Side-chain changes in a nanobody against a GIY-YIG domain protein

The target is a GIY-YIG domain-containing protein from Eubacteriales: MCYTYIIRCKNNTLYTGYTTDIIRRMEEHKKGINSKYTRAKGFDKLEVFFESDSKSQAMKLEYYIKKLSKSKKIWIINNPEFFIDEVKDKFQISIGKINKS

The starting binder is a nanobody (VHH) of 124 residues: EVQLVESGGGVVQPGGSLRLSCAASGFTFSDYNMYWYRQAAGIERELIAAIMKTGREGYVDSVKGRFTISRDNSENTMYLQMNSLRAEDTGLYYCARYDPLPNPGGLYEYYLSWGQGTLVTVSS

Here is the predicted structure of the unmutated complex.
Amino acid sequence: MCYTYIIRCKNNTLYTGYTTDIIRRMEEHKKGINSKYTRAKGFDKLEVFFESDSKSQAMKLEYYIKKLSKSKKIWIINNPEFFIDEVKDKFQISIGKINKS
Amino acid sequence: EVQLVESGGGVVQPGGSLRLSCAASGFTFSDYNMYWYRQAAGIERELIAAIMKTGREGYVDSVKGRFTISRDNSENTMYLQMNSLRAEDTGLYYCARYDPLPNPGGLYEYYLSWGQGTLVTVSS
């Protein structure tokens, strides 16, 4: 499984990334490890992430989301099912879920 | 040739209501998701509401509960009912059609077809 995600930083900015292990990557962001952006800005929370079967799909989706305005990223966070349907002709993705602690 | 024509804009007092229409032609309307954007002066266009071909609706928080999107596939028309209007709702309102996913390397976000817009002014 490959994942494309959006996190919120403590300065209220949004960061888009790609990973093969969402739990490990979120722990790295929390610790400020392997990301200069979240080390500098502070990790607040994972807002949304998407699953895909393909590394190519997940990386292309990351690139696509990175170019969007903050307004559109907030739309995706608040309307993830809408977004999945909106892009389904290019991206075969589902909403990722993890247990809350 | 896809055509989208917005109408129903005007001048209204705060707290008032307007109903916008988007008349569509040149494609099978019932097969497409439809979108409302707005643009205030000096600000990027903002996606504010959308309705899927399946009828699923989406809204940004700033209009949720005040605006209602709908569609009538028999008339090839989408609507935006705007209630409890505020000064910050002033802007040019566009409808858009979702096209097949645009090239990820392109400079556009995923919409290829826009209407001309209808102006909404909320003033005291």
């Amino acid at each position: 499984m490959c994942y494309t995600y959006i996190i919120r930083c403590k300065n209220n900015t949004l960061y888009t990334g790609y990973t093969t292990d969402i739990i490990r990557r979120m722990e790295e962001h929390k610790k400020g490890i392997n990301s200069k952006y979240t080390r500098a800005k502070g990790f607040d929370k994972l807002e949304v992430f998407f699953e895909s079967d393909s590394k190519s799909q997940a990386m292309k989706l990351e690139y696509y989301i990175k170019k969007l305005s903050k307004s559109k990223k907030i739309w995706i966070i608040n309307n993830p099912e809408f977004f999945i349907d909106e892009v389904k002709d290019k991206f075969q993705i589902s909403i990722g879920k993890i247990n809350k602690s | 040739e896809v055509q989208l024509v917005e109408s129903g804009g005007g001048v209204v007092q705060p707290g008032g209501s307007l109903r916008l229409s988007c008349a569509a032609s040149g494609f099978t309307f019932s097969d497409y998701n439809m979108y409302w954007y707005r643009q205030a002066a000096g600000i990027e266009r903002e996606l504010i509401a959308a309705i899927m071909k399946t009828g699923r609706e989406g809204y940004v928080d700033s209009v949720k509960g005040r605006f209602t999107i709908s569609r009538d596939n028999s008339e090839n028309t989408m609507y935006l009912q705007m209630n409890s209007l505020r000064a910050e709702d002033t802007g040019l309102y566009y409808c858009a059609r979702y096209d097949p996913l645009p090239n990820p390397g392109g400079l556009y976000e995923y919409y290829l077809s826009w209407g001309q817009g209808t102006l909404v002014t909320v003033s005291s």

The site on the target is mostly helical. It includes the aromatic Trp75 and Phe82, the acidic Glu81, Asp85, Glu86 and Asp89, and a stretch where Tyr63, Tyr64 and Leu68 lie among lysines. Residues are numbered sequentially along each chain, not by an antibody scheme, and CDR1 to CDR3 are the binder's three variable loops.

Every structure and binding effect described here is computed, not measured. Each mutant is compared with the parent sequence, meaning the best design up to that point.

1. The binder's Tyr110, in CDR3, rests against target Tyr64. Is binding predicted to be tighter or looser with leucine in place of Tyr110? Looser. The mutant cannot be placed reliably on the target, and the parent sequence stays. In this parent, the contact between the two aromatic rings may help steady the loop.

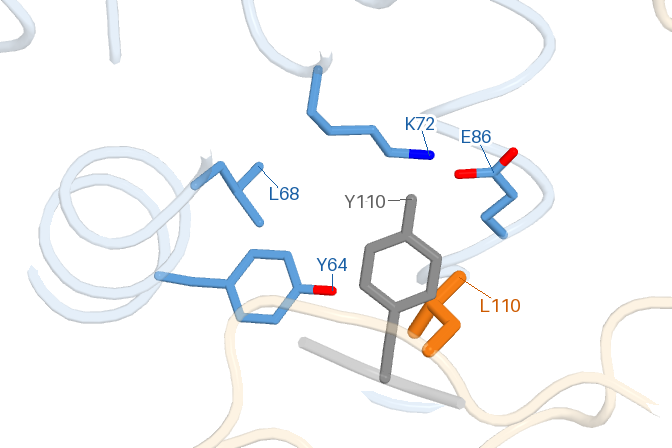
Leucine in place of Tyr110, with the old side chain gray, the new one orange, and target Tyr64, Leu68, Lys72 and Glu86 blue. The close-ups each come from a single predicted structure, whose polar contacts are dashed; a bond that most other predictions lack is treated as absent in the text.

2. The binder's Tyr35, in CDR1, lies against target Phe82 and Glu86, while its Tyr98, in CDR3, grazes that same glutamate. Do phenylalanine in place of Tyr35 and asparagine in place of Tyr98 reduce predicted affinity? Yes, sharply, and no dependable binding arrangement emerges. Phenylalanine lacks a hydroxyl that could hydrogen-bond to target Glu86, which is one possible cause, but the two changes cannot be judged separately.

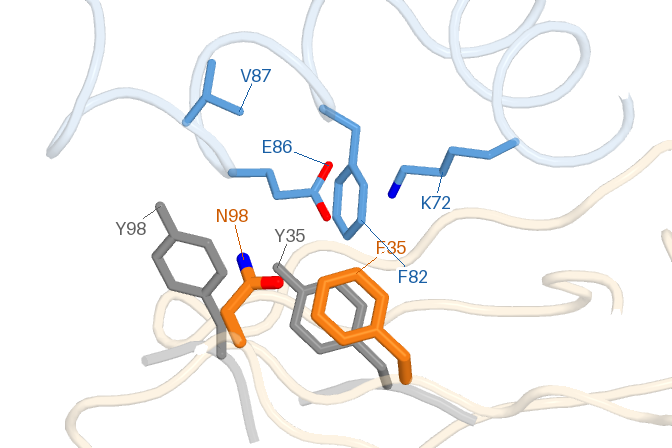
Phenylalanine in place of Tyr35 and asparagine in place of Tyr98, with target Lys72, Phe82, Glu86 and Val87.

3. The binder's Ile51, in CDR2, brushes target Phe82, and its Glu109, in CDR3, just reaches target Ser69 and Lys72. Is a mutant with valine in place of Ile51 and tyrosine in place of Glu109 affinity-enhancing, affinity-reducing or neutral? Strongly affinity-reducing, by prediction. Its position on the target is uncertain. Such light original contacts do not explain so large a loss, and either change could be responsible.

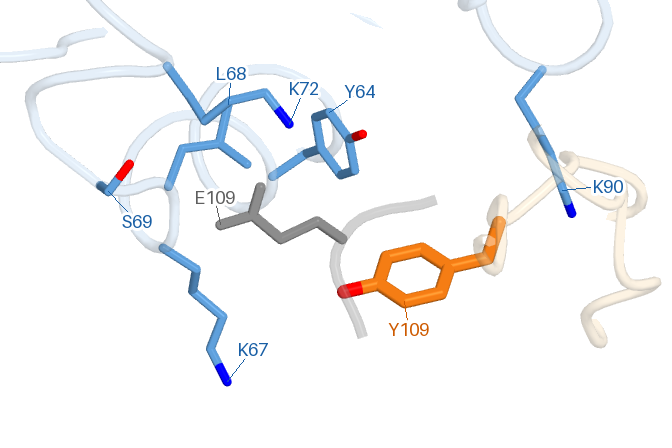
Tyrosine in place of Glu109, laid onto the parent's pose, with target residues including Lys67, Ser69 and Lys72.

4. The binder's Ala50, in CDR2, nestles against target Trp75 and Phe82, whereas its Tyr111, in CDR3, has no consistent partner. Tighter or looser binding with phenylalanine in place of Ala50 and lysine in place of Tyr111? Much looser, the prediction says, with no well-defined complex. A phenyl ring probably overfills the space that suits alanine's methyl group, although the lysine may also contribute.

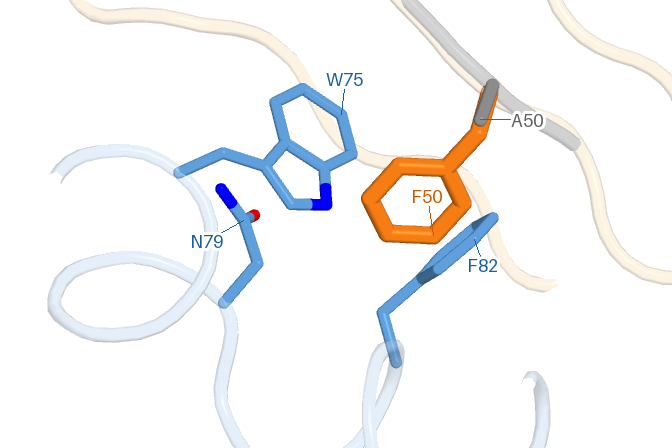
Phenylalanine in place of Ala50, laid onto the parent's pose, with target Trp75, Asn79 and Phe82.

5. The binder's Glu57, in CDR2, makes only glancing contact with target Phe82. Does isoleucine in place of Glu57 reduce affinity for the target? No, it raises the predicted affinity, and this mutant becomes the parent sequence. Isoleucine meets target Phe82 just as lightly, so direct contact does not explain the gain. Removing a negative charge near an acidic part of the target may be what helps.

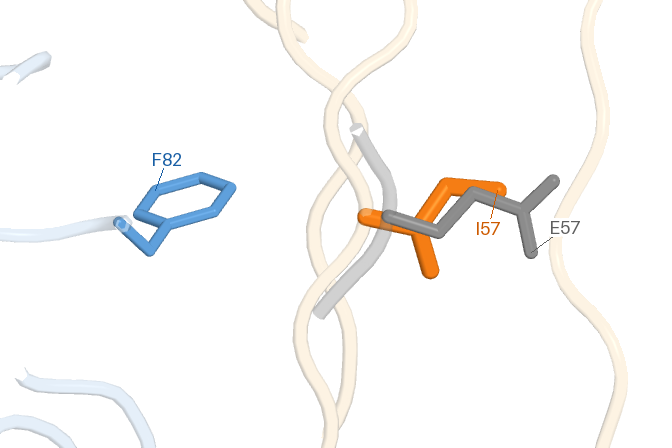
Isoleucine in place of Glu57, with target Phe82.

6. The binder's Ile57 skims target Phe82, and its Gly105, in CDR3, holds no lasting contact. How would you classify tyrosine in place of Ile57 together with aspartate in place of Gly105: enhancing, reducing or neutral? Neutral for computed affinity, so neither change is kept. The binder shifts, with Tyr57 brushing target Phe82, Asp105 brushing target Lys60, and Leu107 settling against that lysine. The rearrangement brings no evident net benefit.

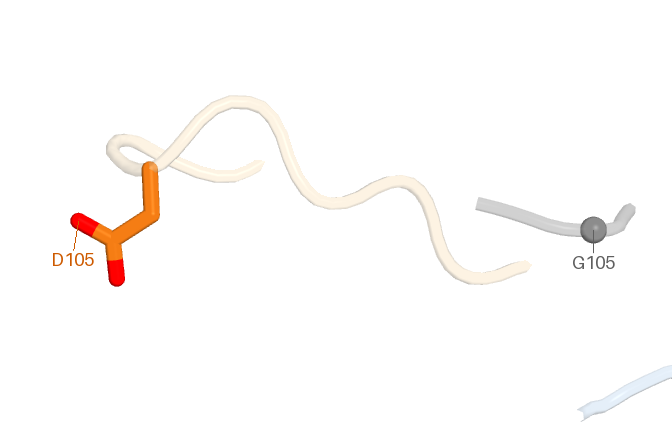
Aspartate in place of Gly105, with the parent laid onto the mutant's pose and no target residue near enough to draw.

7. In the current parent sequence, the binder's Tyr110 has no stable contact with the target. Tighter or looser binding with leucine in place of Tyr110 now? Neither, really: predicted binding is about the same, and tyrosine stays. Leucine finds no partner either. The contrast with the first mutant suggests that this ring matters when it is engaged with the target, so the effect of a change can depend on its parent.

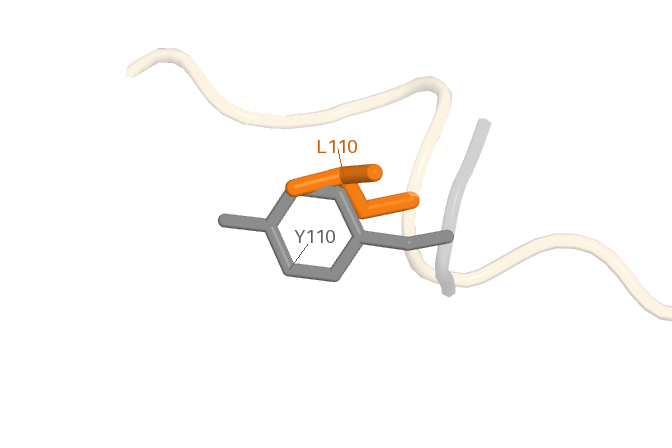
Leucine in place of Tyr110, with no target residue near enough to draw.

8. The binder's Tyr35 now forms a hydrogen bond to target Glu86. Does arginine in place of Tyr35 reduce predicted affinity? Yes, greatly, and the mutant has no trustworthy placement. Arginine could in principle pair with a glutamate, but opposite charges do not guarantee a fit. Both replacements of Tyr35 are consistent with a need for a rigid ring that holds a hydroxyl in position.

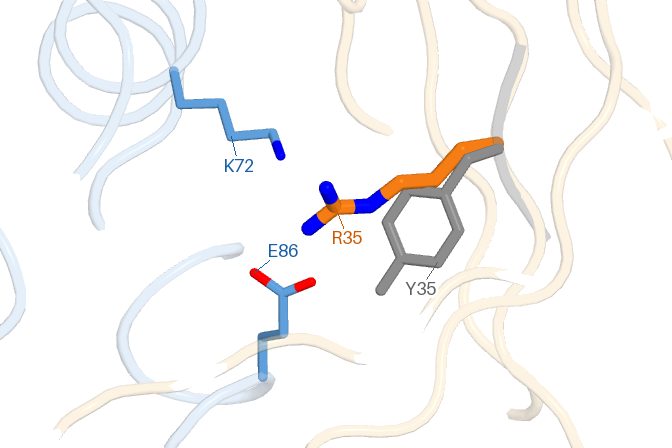
Arginine in place of Tyr35, laid onto the parent's pose, with target Lys72 and Glu86.

9. The binder's Tyr108, in CDR3, leans on target Leu68. Is proline in place of Tyr108 affinity-enhancing, affinity-reducing or neutral? Neutral, as modelled, and the parent sequence is retained. The proline lies against target Lys90 instead. This part of the loop appears adaptable enough to trade one contact for another.

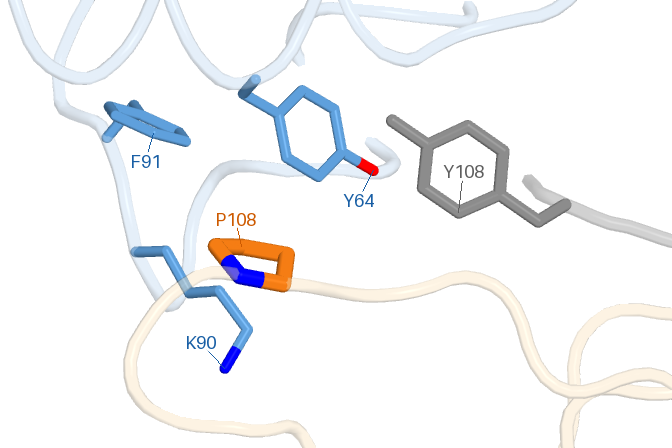
Proline in place of Tyr108, with the parent laid onto the mutant's pose, and target Tyr64, Lys90 and Phe91.

10. The binder's Ile57 sits at the edge of target Phe82. Tighter or looser binding with tyrosine in place of Ile57 as the only change? Neither, to judge by the prediction, so isoleucine remains. Tyrosine makes the same faint contact. Two quite different uncharged side chains serve about equally, which supports the idea that losing the glutamate matters more than the shape of its replacement.

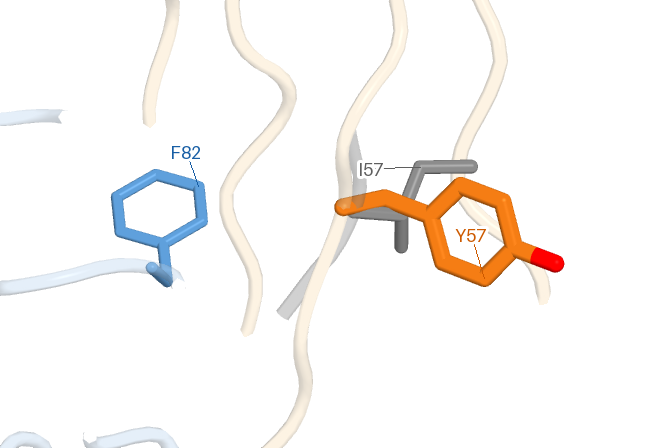
Tyrosine in place of Ile57, with target Phe82.

11. The binder's Gly58, in CDR2, lightly meets target Trp75, Asn79 and Phe82. Does phenylalanine in place of Gly58 reduce affinity? Yes, the predicted loss is large, and no convincing complex is found. Aromatic neighbours can favor an added ring, but only where there is room. Glycine probably lets the backbone approach closely or adopt a shape that a bulky residue cannot.

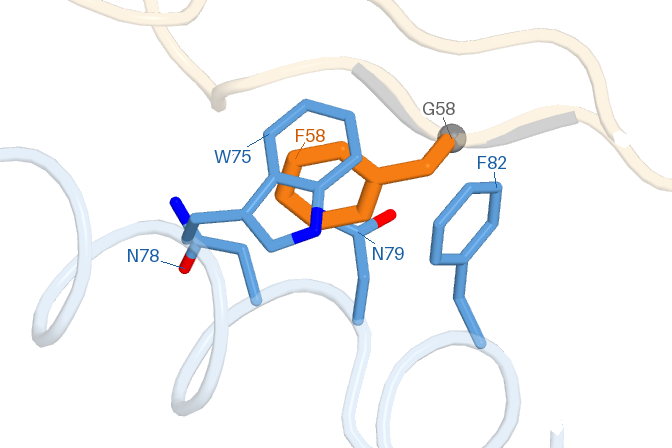
Phenylalanine in place of Gly58, laid onto the parent's pose, with target Trp75, Asn78, Asn79 and Phe82.

12. The binder's Tyr59, in CDR2, makes a backbone hydrogen bond to target Asn79. Would you class glutamate in place of Tyr59 as enhancing, reducing or neutral? Reducing, with a steep fall in computed affinity and no reliable pose. Glutamate has the same backbone, so that bond alone does not explain the result. The ring may support the loop's shape, or the added charge may be unwelcome near the target's acids.

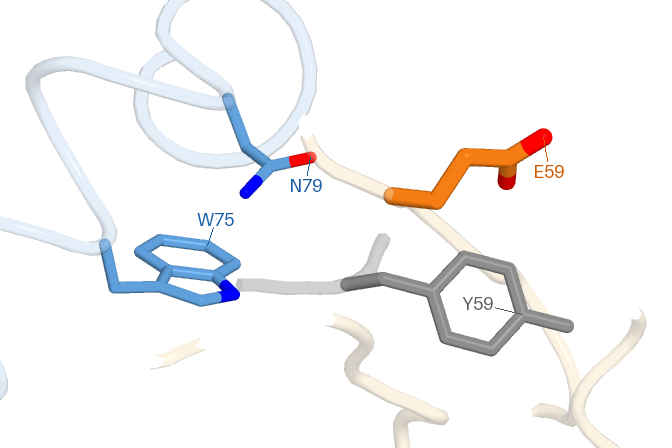
Glutamate in place of Tyr59, with target Trp75 and Asn79.

13. The binder's Met52, in CDR2, lies across target Phe82 and Asp85, while its Tyr98 now has no persistent contact. Tighter or looser binding with threonine in place of Met52 and glutamate in place of Tyr98? Tighter, by prediction, and both changes enter the parent sequence. Thr52 keeps methionine's contacts and adds a hydrogen bond to target Asp85. Nearby, binder Thr54 also bonds to that aspartate, Lys53 forms a salt bridge with target Asp89, and Arg56 meets target Glu81. These gains seem to outweigh the loss of Arg56's salt bridge to target Asp85 and of binder Leu47's backbone bond to target Ser71. Glu98 sits near the like-charged target Glu86, a possible cost, but this mutant alone cannot divide the credit.

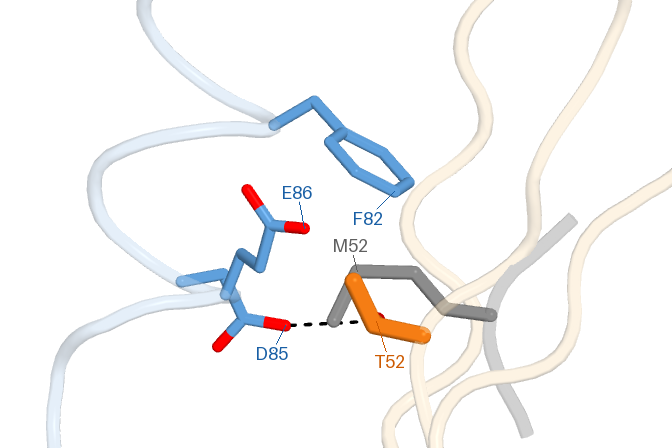
Threonine in place of Met52, with target Phe82, Asp85 and Glu86.

14. The binder's Thr52 contacts target Phe82 and hydrogen-bonds to target Asp85. With Glu98 retained, does methionine in place of Thr52 reduce predicted affinity? Yes, it does, so threonine stays. Methionine preserves the packing, and binder Arg56 regains its salt bridge, but the hydrogen bonds from positions 52 and 54 and the Lys53 salt bridge disappear. This isolates a benefit of threonine, probably because its short, polar side chain lets CDR2 engage the target's acids.

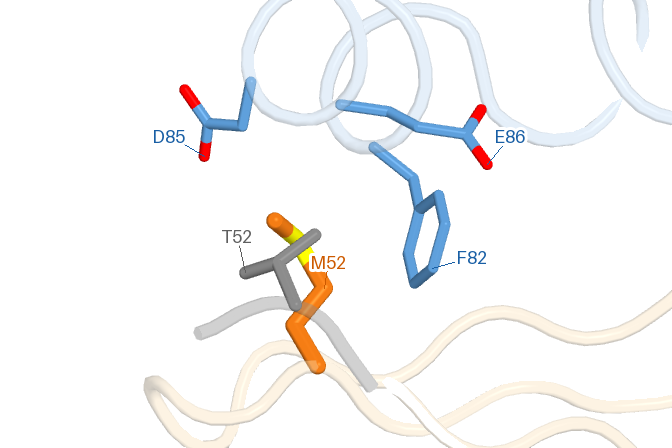
Methionine in place of Thr52, with target Phe82, Asp85 and Glu86.

15. The binder's Asn103, in CDR3, has no regular partner on the target. Is leucine in place of Asn103 affinity-enhancing, affinity-reducing or neutral? Affinity-enhancing, as computed, and the mutant becomes the parent sequence. Leu103 rests on target Tyr63, plausibly burying nonpolar surface that asparagine leaves exposed. Binder Asn33 and Thr52 both gain contact with target Glu86, and Asn33 hydrogen-bonds to its backbone. In exchange, binder Tyr35 leaves target Phe82, and binder Tyr59 loses its bond to target Asn79.

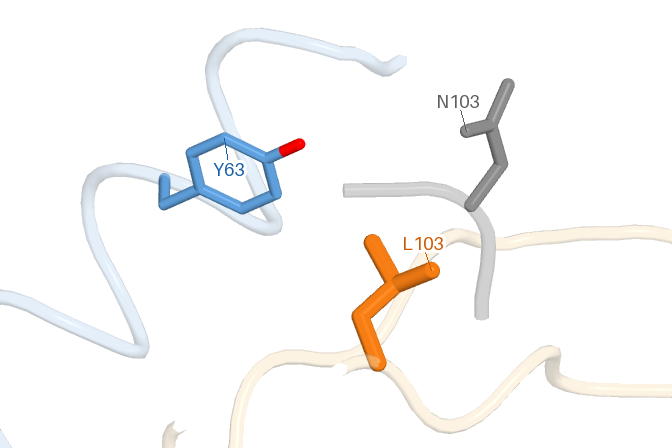
Leucine in place of Asn103, with the parent laid onto the mutant's pose, and target Tyr63.

16. The binder's Thr52 now touches target Phe82, Asp85 and Glu86, still hydrogen-bonding to the aspartate. Tighter or looser binding with methionine in place of Thr52 in this parent? Looser, according to the prediction. Methionine reaches all three residues but lacks the hydrogen bond. The binder also loses its Lys53 salt bridge and Asn33 contacts, and its Glu98 approaches target Glu86, although Leu47 regains its backbone bond. The polar network again seems to depend on threonine.

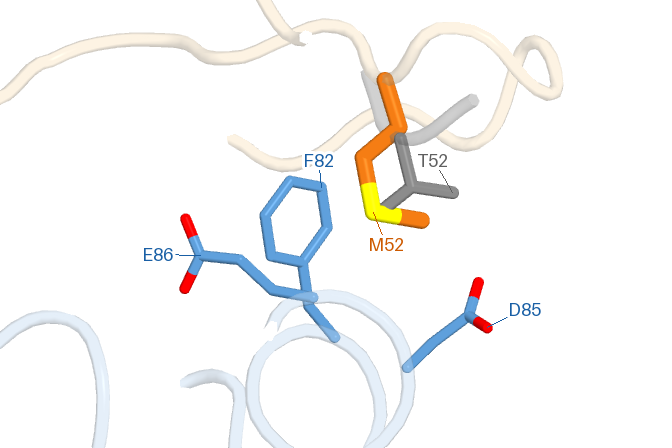
Methionine in place of Thr52, with target Phe82, Asp85 and Glu86.

17. In CDR3, the binder's Glu98 grazes target Glu86 and Lys90, and its Gly106 just reaches target Lys60. Do aspartate in place of Glu98 and tyrosine in place of Gly106 reduce affinity? Yes, predicted affinity falls, and neither change is kept. Asp98 brushes only target Glu86, and Tyr106 finds no stable partner. Binder Asn33 and Thr52 lose their hold on target Glu86, while Tyr59 recovers its bond to target Asn79. Either change might reshape CDR3 and disturb the neighbouring loops.

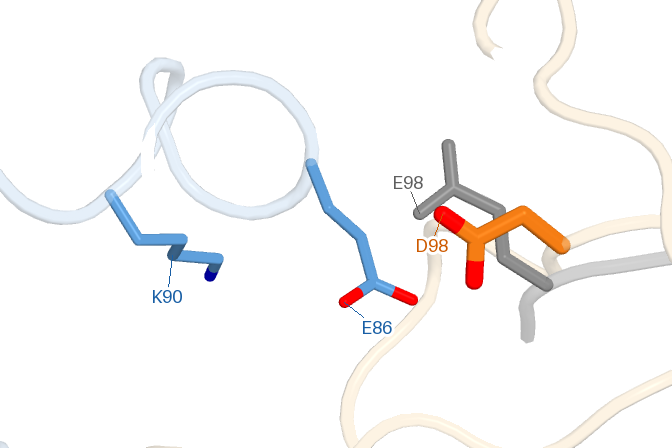
Aspartate in place of Glu98, with target Glu86 and Lys90.

The best design overall is mutant 15, which carries Thr52, Ile57, Glu98 and Leu103: EVQLVESGGGVVQPGGSLRLSCAASGFTFSDYNMYWYRQAAGIERELIAAITKTGRIGYVDSVKGRFTISRDNSENTMYLQMNSLRAEDTGLYYCAREDPLPLPGGLYEYYLSWGQGTLVTVSS

It is predicted to bind far better than the starting nanobody, with moderate confidence in the modelled interface.

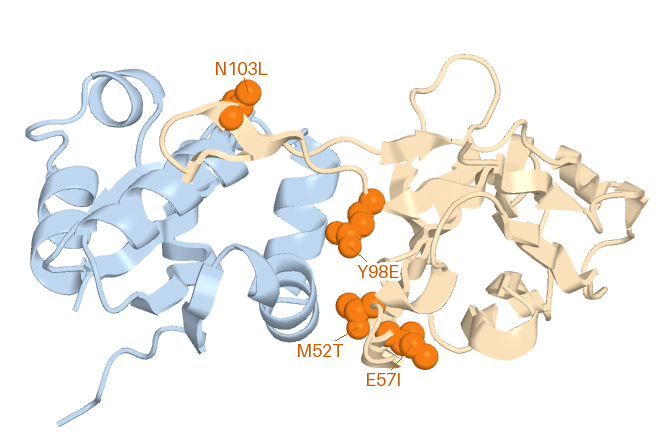
The whole final complex, with the target pale blue, the binder pale orange, and side chains that differ from the start as orange spheres.

Against this target, the predictions favor polar partners for the acidic helix. Threonine at binder position 52 has the firmest support: it joins Thr54 in bonding to target Asp85, while Lys53 pairs with target Asp89, and Asn33 and Tyr35 engage target Glu86. Target Trp75 and Phe82 are covered by the binder's nonpolar Ala50, with framework Leu47 and Val60 on the tryptophan and Arg56 on the phenylalanine. An uncharged residue is preferred at binder position 57.

In CDR3, the predictions favor a hydrophobic leucine at position 103 against target Tyr63. The binder's Pro100, Leu107, Tyr108 and Tyr110 extend the packing over the target's tyrosines and lysines, and Glu109 hydrogen-bonds to target Tyr63, though positions 108 and 110 each tolerate a replacement in one earlier parent.

The predictions argue against bulk at binder position 58, glutamate at 57 or 59, arginine at 35 and methionine at 52. A large ring at position 50 is probably best avoided too, although that evidence comes only from a paired change.